Q: A phenylalanine juts from a helix beside a strand edge in this isochorismatase-like domain-containing protein from Ferroplasmaceae. How does the starting nanobody meet that site?

The target is: MEQNNVILIVDMINDFVTGKFGNKNALNAANRAADVLKYNKMPVVFARDFHIKNDPEFRVWGEHALMNTPASEIYEKLKKYPDFIINKRHYDAFHDTDLDSLLRFLNAKKLYLFGISTDICVMHTASGAFYRNYDVTVVSDLCASIDENNHEDALKKIKINYGYNSIDSEEFKGVIKNE

The starting nanobody is: EVQLLESGGGLVQPGGSLRLSCAASGFTLSFFYMSWVRQAPGKGPEWVSGINHIDGSTYYADSVQGRFTISRDNSKNTLYLQMNSLRAEDTAVYYCARSAVEFLGSGGYTVTEQSRGQGTLVTVSS

Predicted structure:
């Protein structure tokens, strides 16, 4: 049984790209992701915030990404790419979701991880992958945070604490071409 | 490229049988929820049958239950629809479709058609 590579996209949804928490870094990352995915043949798993009312996370951020609203919809330029959508209510896309069982079904060992925010949902999802023995490569310029220092610090911590290196989207295009 | 190519359609008498095939390329068919959808002349699309990505469980529209059988051959990356006891109202263009799967938690999921092939015409008439 051969190892499969899987793309795991985190939280490139309206509330984080154009809506309540939208910002230039997130918009640029999401647009680059749409460009890169045009030629992709790897399975694409999209994990997104999909909250119910009164979720505990709202004590920190206020209400956002409510299920079945435009806020939680996948960013328009990315809507056609996901093969699988995982709805989550926590930073870590593995926590209380079907993500691990899906990745086992796909026989995934290597994940190409990117999304929003580098220092929150991406970093916590990298932690979840680490404890479940996945190999992860982060696609650095397809990740974004409002604060560039937090973005860079998160990439460093992911490398130091989990051994997960990053590549940029130009190098990732090479990976896609060879798949 | 994701490609779905349907074949096996044709003209058949009422009560007859046909087997449709859908050759998939550019992806592993068994990883996805796959379905057959048909569109009769002058009508909207109608979902006919599906086979899920989890355990291969099969599902059928009431109009075809007991007469049609969906199956797949993973070694050939091919989906099939065996159509028996055909009726005039089964006349349609039949499409093979791949769906994105949205996981809802607790084992639940919903599916949304992501792509379909060009279709193959089935005509049931005397």
């Amino acid at each position: 049984m051969e190892q499969n590579n899987v793309i795991l996209i985190v939280d490139m949804i309206n509330d984080f790209v154009t809506g309540k928490f939208g910002n230039k870094n997130a918009l640029n990352a999401a647009n680059r992701a749409a460009d890169v995915l045009k030629y992709n043949k790897m399975p694409v798993v999209f994990a997104r915030d999909f909250h119910i009312k009164n979720d505990p996370e709202f004590r920190v951020w206020g209400e956002h990404a409510l299920m079945n609203t435009p806020a939680s919809e996948i960013y328009e330029k990315l809507k056609k790419y996901p093969d699988f959508i995982i709805n989550k209510r926590h930073y870590d896309a593995f926590h209380d979701t079907d993500l691990d069982s899906l990745l086992r079904f796909l026989n995934a060992k290597k994940l190409y991880l990117f999304g929003i925010s580098t220092d929150i949902c991406v970093m916590h999802t990298a932690s979840g992958a680490f404890y479940r023995n996945y190999d992860v490569t982060v696609v650095s310029d397809l990740c974004a945070s409002i604060d560039e220092n937090n973005h860079e610090d998160a990439l460093k911590k992911i490398k130091i604490n989990y051994g997960y290196n990053s590549i940029d989207s130009e190098e990732f295009k090479g990976v896609i071409k060879n798949e | 490229e994701v490609q779905l190519l349907e074949s096996g359609g044709g003209l058949v008498q009422p009560g007859g049988s046909l087997r449709l095939s859908c050759a998939a390329s550019g992806f592993t068919l068994s990883f996805f929820y796959m379905s057959w959808v048909r569109q009769a002349p002058g009508k909207g699309p109608e979902w006919v049958s599906g086979i899920n990505h989890i355990d291969g469980s099969t599902y059928y529209a009431d109009s075809v239950q007991g007469r049609f059988t969906i199956s797949r051959d993973n070694s050939k990356n091919t989906l099939y629809l065996q159509m028996n006891s055909l009726r005039a109202e089964d006349t349609a263009v039949y499409y093979c479709a791949r769906s994105a799967v949205e996981f809802l938690g607790s084992g639940g999921y919903t599916v949304t058609e992501q792509s379909r092939g060009q279709g193959t015409l089935v005509t049931v008439s005397s």

A: All structures and binding effects here are computed, not measured. Numbering runs sequentially along each chain, without an antibody scheme. The binder's CDR3 pairs backbone to backbone with target D83 and I85, while CDR1 and CDR2 reach that phenylalanine, F105. Each variant is compared with the template, the best design so far.

Q: Should E102V be considered a gain-of-binding variant?

A: No, it is predicted to lose binding. In CDR3, E102 forms a salt bridge with target R48, hydrogen bonds to N87 and rests against I85. Valine can make neither polar interaction, which may explain the loss. The variant has no reliable modelled pose, so its own contacts are unknown.

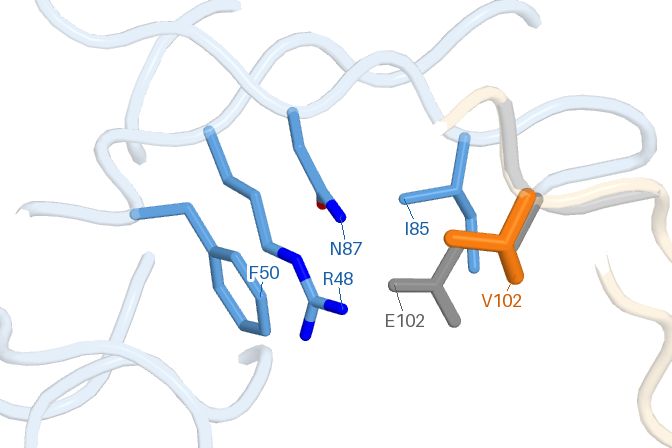
E102V near target R48, I85 and N87, with the old side chain gray, the new one orange and target residues blue. Each close-up shows one of several predicted models, with close polar atoms joined by dashes; the description keeps to bonds found in a majority of the models.

Q: Would H53F+F103T tighten or loosen the grip on the target?

A: Loosen it, by prediction. H53 in CDR2 touches target F105, while F103 in CDR3 nestles among target F84, I86, D98 and L102. Threonine probably underfills that largely hydrophobic pocket, but the variant cannot be placed with confidence, and the pair does not separate the two effects.

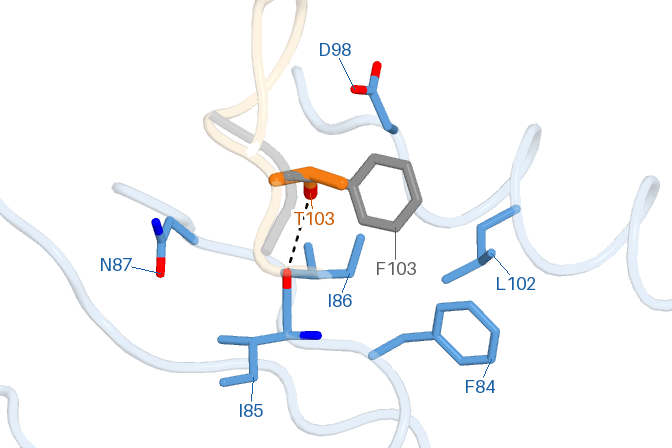
F103T among target F84, I86, D98 and L102.

Q: Suppose F103R+Q114Y were introduced. What would happen to binding?

A: It would probably weaken. Besides the F103 ring, CDR3 gives up the glutamine that hydrogen bonds to the backbone of target P82. The new arrangement is uncertain, and either mutation could contribute.

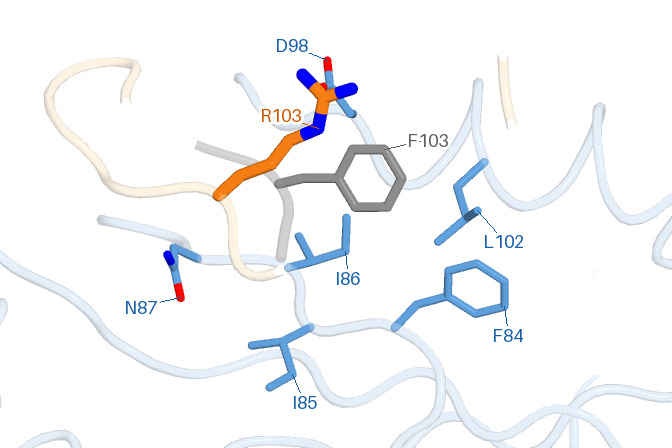
F103R beside target F84, I86 and L102.

Q: Does F103R alone count as a gain of binding?

A: No, it too is expected to lose binding, and no dependable pose emerges. This isolates binder position 103: a flexible, charged side chain seems a poor substitute for a ring against target F84, I86 and L102, even with acidic D98 nearby.

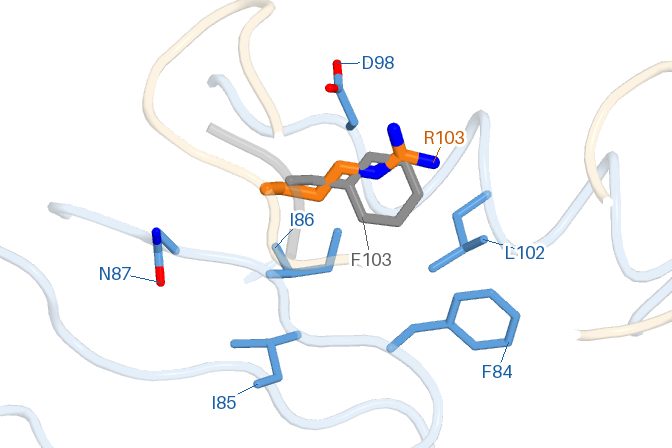
F103R with target F84, I86, D98 and L102.

Q: Would F31E tighten or loosen the grip?

A: Likely loosen it. F31 in CDR1 lies against F105 and L106 on the target helix. Where glutamate would settle is unclear, but a carboxylate is presumably ill suited to that greasy surface.

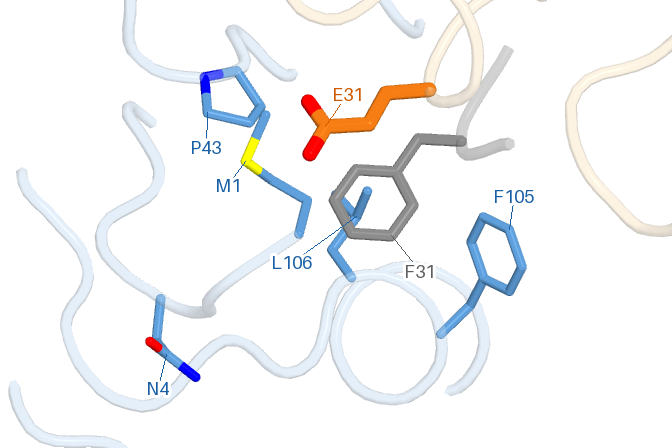
F31E near target P43, F105 and L106.

Q: What would happen with G105A?

A: Binding would probably weaken. The binder's G105, in CDR3, only grazes target D98, and the variant has no trustworthy pose, so contacts do not explain this. The loop may need a backbone shape that glycine allows.

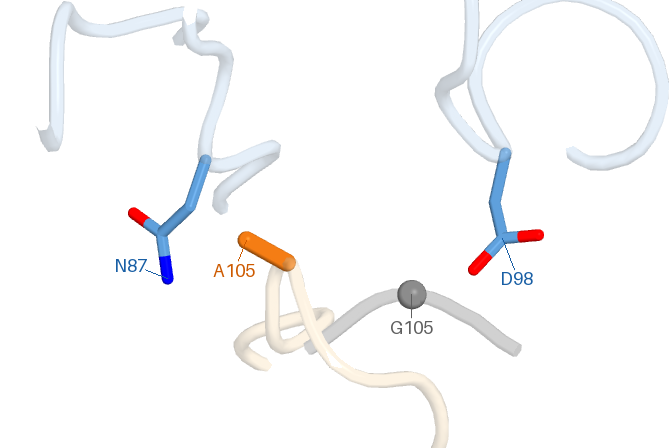
G105A near target N87 and D98.

Q: Is A100L+E102D a gain-of-binding variant?

A: No, the prediction is a loss, with the complex left uncertain. A100 in CDR3 just brushes target P82 and D83. Leucine might crowd that spot, while aspartate keeps the charge of E102 but may fall short of target R48 and N87. Neither effect is isolated.

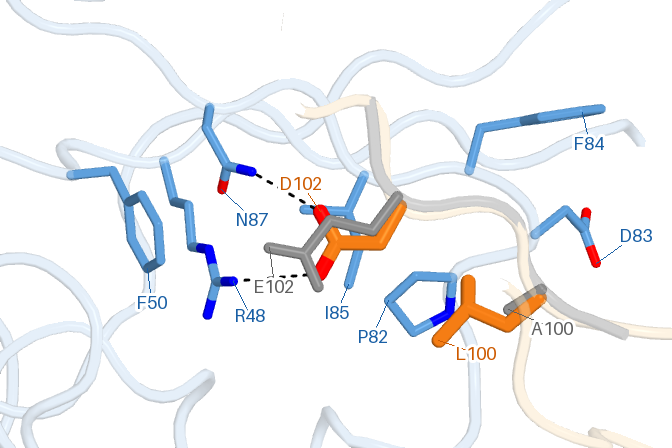
A100L+E102D with target R48, P82, D83 and N87.

Q: Would E102H+Q114Y make the grip tighter or looser?

A: Looser, as modelled. The binder loses the acid facing target R48 and the amide that bonds to the backbone of P82. Either could matter, and there is no reliable structure to show what the new rings do.

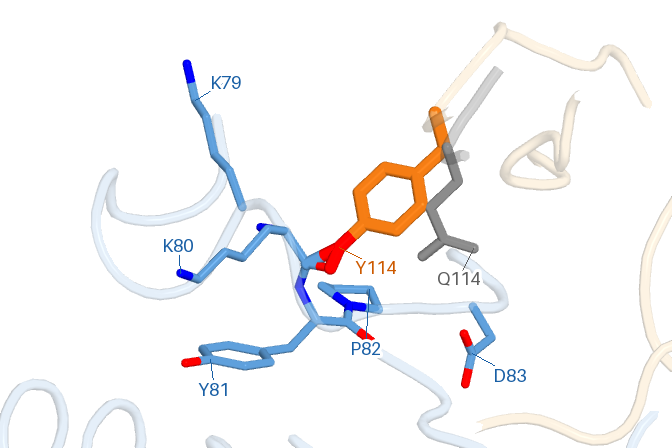
Q114Y near target K80, Y81, P82 and D83.

Q: Suppose R98Y were introduced. What then?

A: Binding would likely fall. R98 in CDR3 forms a salt bridge with target D83. Tyrosine's placement is unresolved, but it has no positive charge to offer that aspartate, a plausible cause.

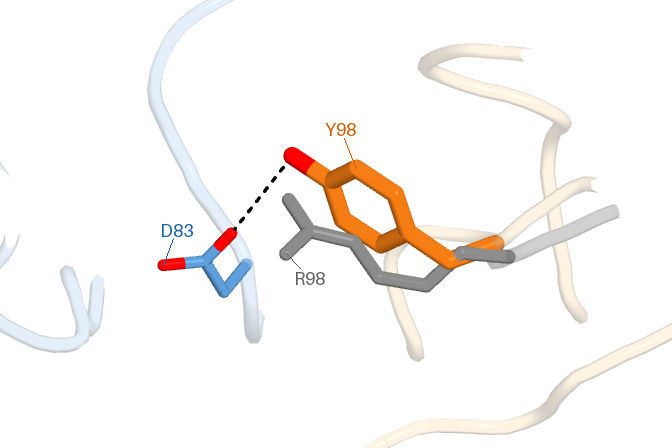
R98Y beside target D83.

Q: Should H53Q+F103T be considered a gain of binding?

A: No, it is computed to lose binding and lacks a convincing pose. The mutations replace the histidine on target F105 and the ring in the pocket. Both pairs containing F103T fare worse, which casts suspicion on threonine without isolating it.

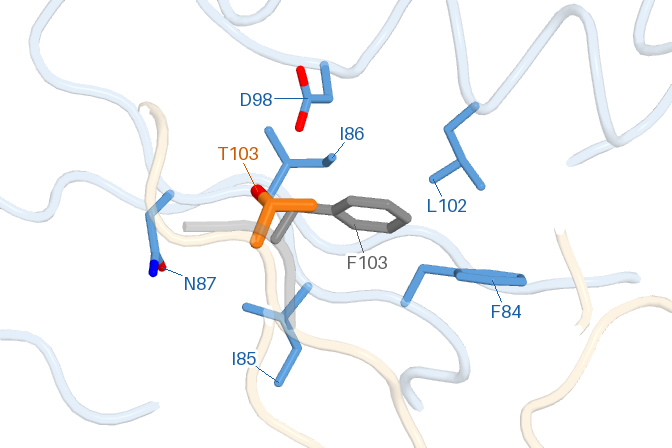
F103T near target F84, I86 and L102.

Q: Would S30E tighten or loosen the hold?

A: Probably loosen it, so the starting design remains the template. S30 in CDR1 hardly reaches target F105, and the variant's position on the target is uncertain. The contacts offer no explanation.

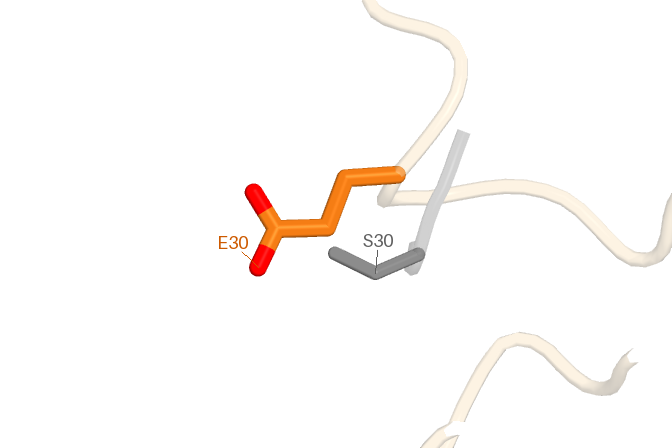
S30E, with no target residue close enough to be drawn.

Q: What would H53F+I54R do to binding?

A: It would likely improve greatly, and this variant becomes the template. In CDR2, F53 keeps the histidine's contact with target F105 and adds F84. R54 lies against F105, which isoleucine only skims. Elsewhere, binder F32 gains contact with target P43, and binder Q114 with target K80. Fuller coverage around F105 may be the reason, though neither mutation can take the credit alone.

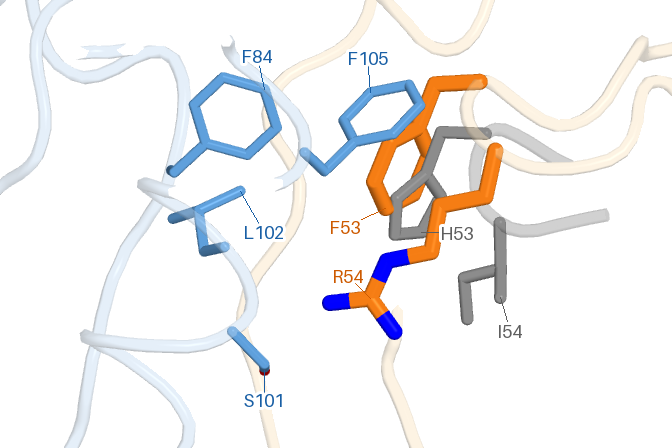
H53F+I54R with target F84, S101, L102 and F105.

Q: Is R54M a gain-of-binding variant?

A: No, predicted binding is about the same, and the template keeps R54. Methionine also rests on target F105, suggesting that a long side chain against the ring matters more here than charge.

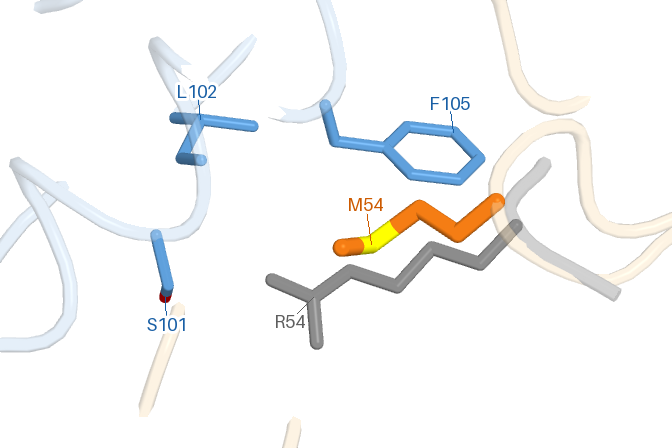
R54M near target S101, L102 and F105.

Q: Would A100T tighten or loosen the grip?

A: It is predicted to tighten it, and T100 joins the template. Alanine here sits against target D83, whereas threonine hydrogen bonds to the backbone of P82 and touches I85. Binder Q114 also trades its contact with target K80 for hydrogen bonds to D83 and the backbone of Y81. Threonine's hydroxyl and methyl seem to suit this mixed surface, and it is more compact than the leucine in A100L+E102D.

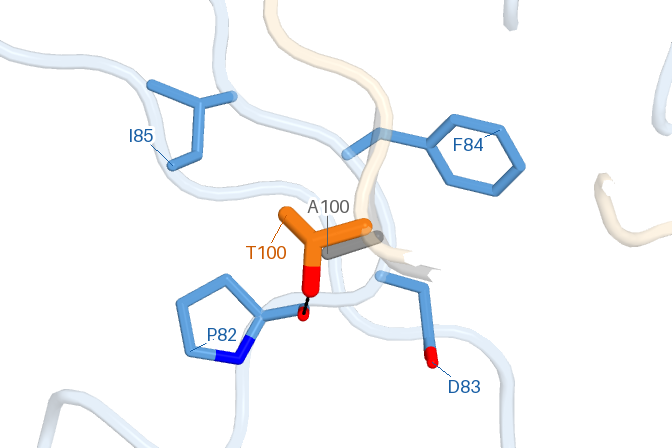
A100T beside target P82, D83 and I85.

Q: Suppose F53Q were introduced. How would binding respond?

A: It would likely improve, so Q53 is carried forward. In the template, F53 touches target F84, L102 and F105, while glutamine keeps only F105. However, binder R54 gains a hydrogen bond to the backbone of target S101, and binder F31 regains contact with F105. The slimmer side chain may let its neighbours settle, and a ring at 53 appears unnecessary.

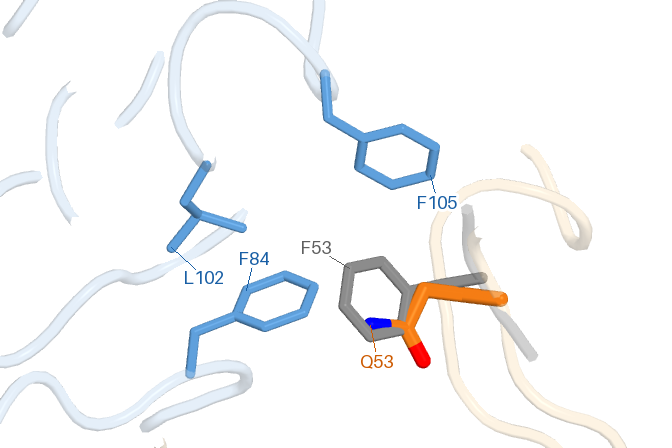
F53Q with target F84, L102 and F105.

Q: Which design comes out best overall?

A: The one carrying H53Q+I54R+A100T. It has a confidently modelled interface and is predicted to bind far better than the start.

Its sequence is: EVQLLESGGGLVQPGGSLRLSCAASGFTLSFFYMSWVRQAPGKGPEWVSGINQRDGSTYYADSVQGRFTISRDNSKNTLYLQMNSLRAEDTAVYYCARSTVEFLGSGGYTVTEQSRGQGTLVTVSS

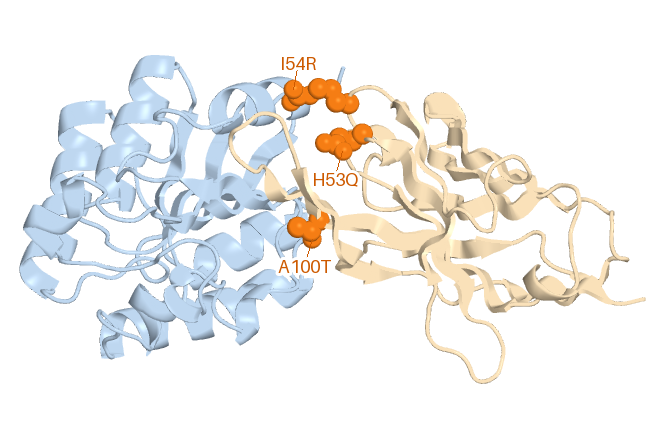
The final complex, target pale blue and binder pale orange, with the side chains of H53Q+I54R+A100T as orange spheres.

Q: What does this target want from a binder?

A: The predictions favor a CDR3 that pairs with the target's strand edge through the backbones of V101 and F103, with the F103 ring seated among target F84, I86 and L102. Around it they favor matched polar groups: binder R98 for target D83, binder E102 for target R48 and N87, and binder T100 and Q114 for the target backbone around P82.

At target F105, they favor an aromatic binder residue at 31, a long side chain such as arginine or methionine at 54 and, alongside R54, glutamine over phenylalanine at 53. They disfavor arginine at 103, glutamate at 30 or 31, alanine in place of the binder's G105, and giving up either salt bridge.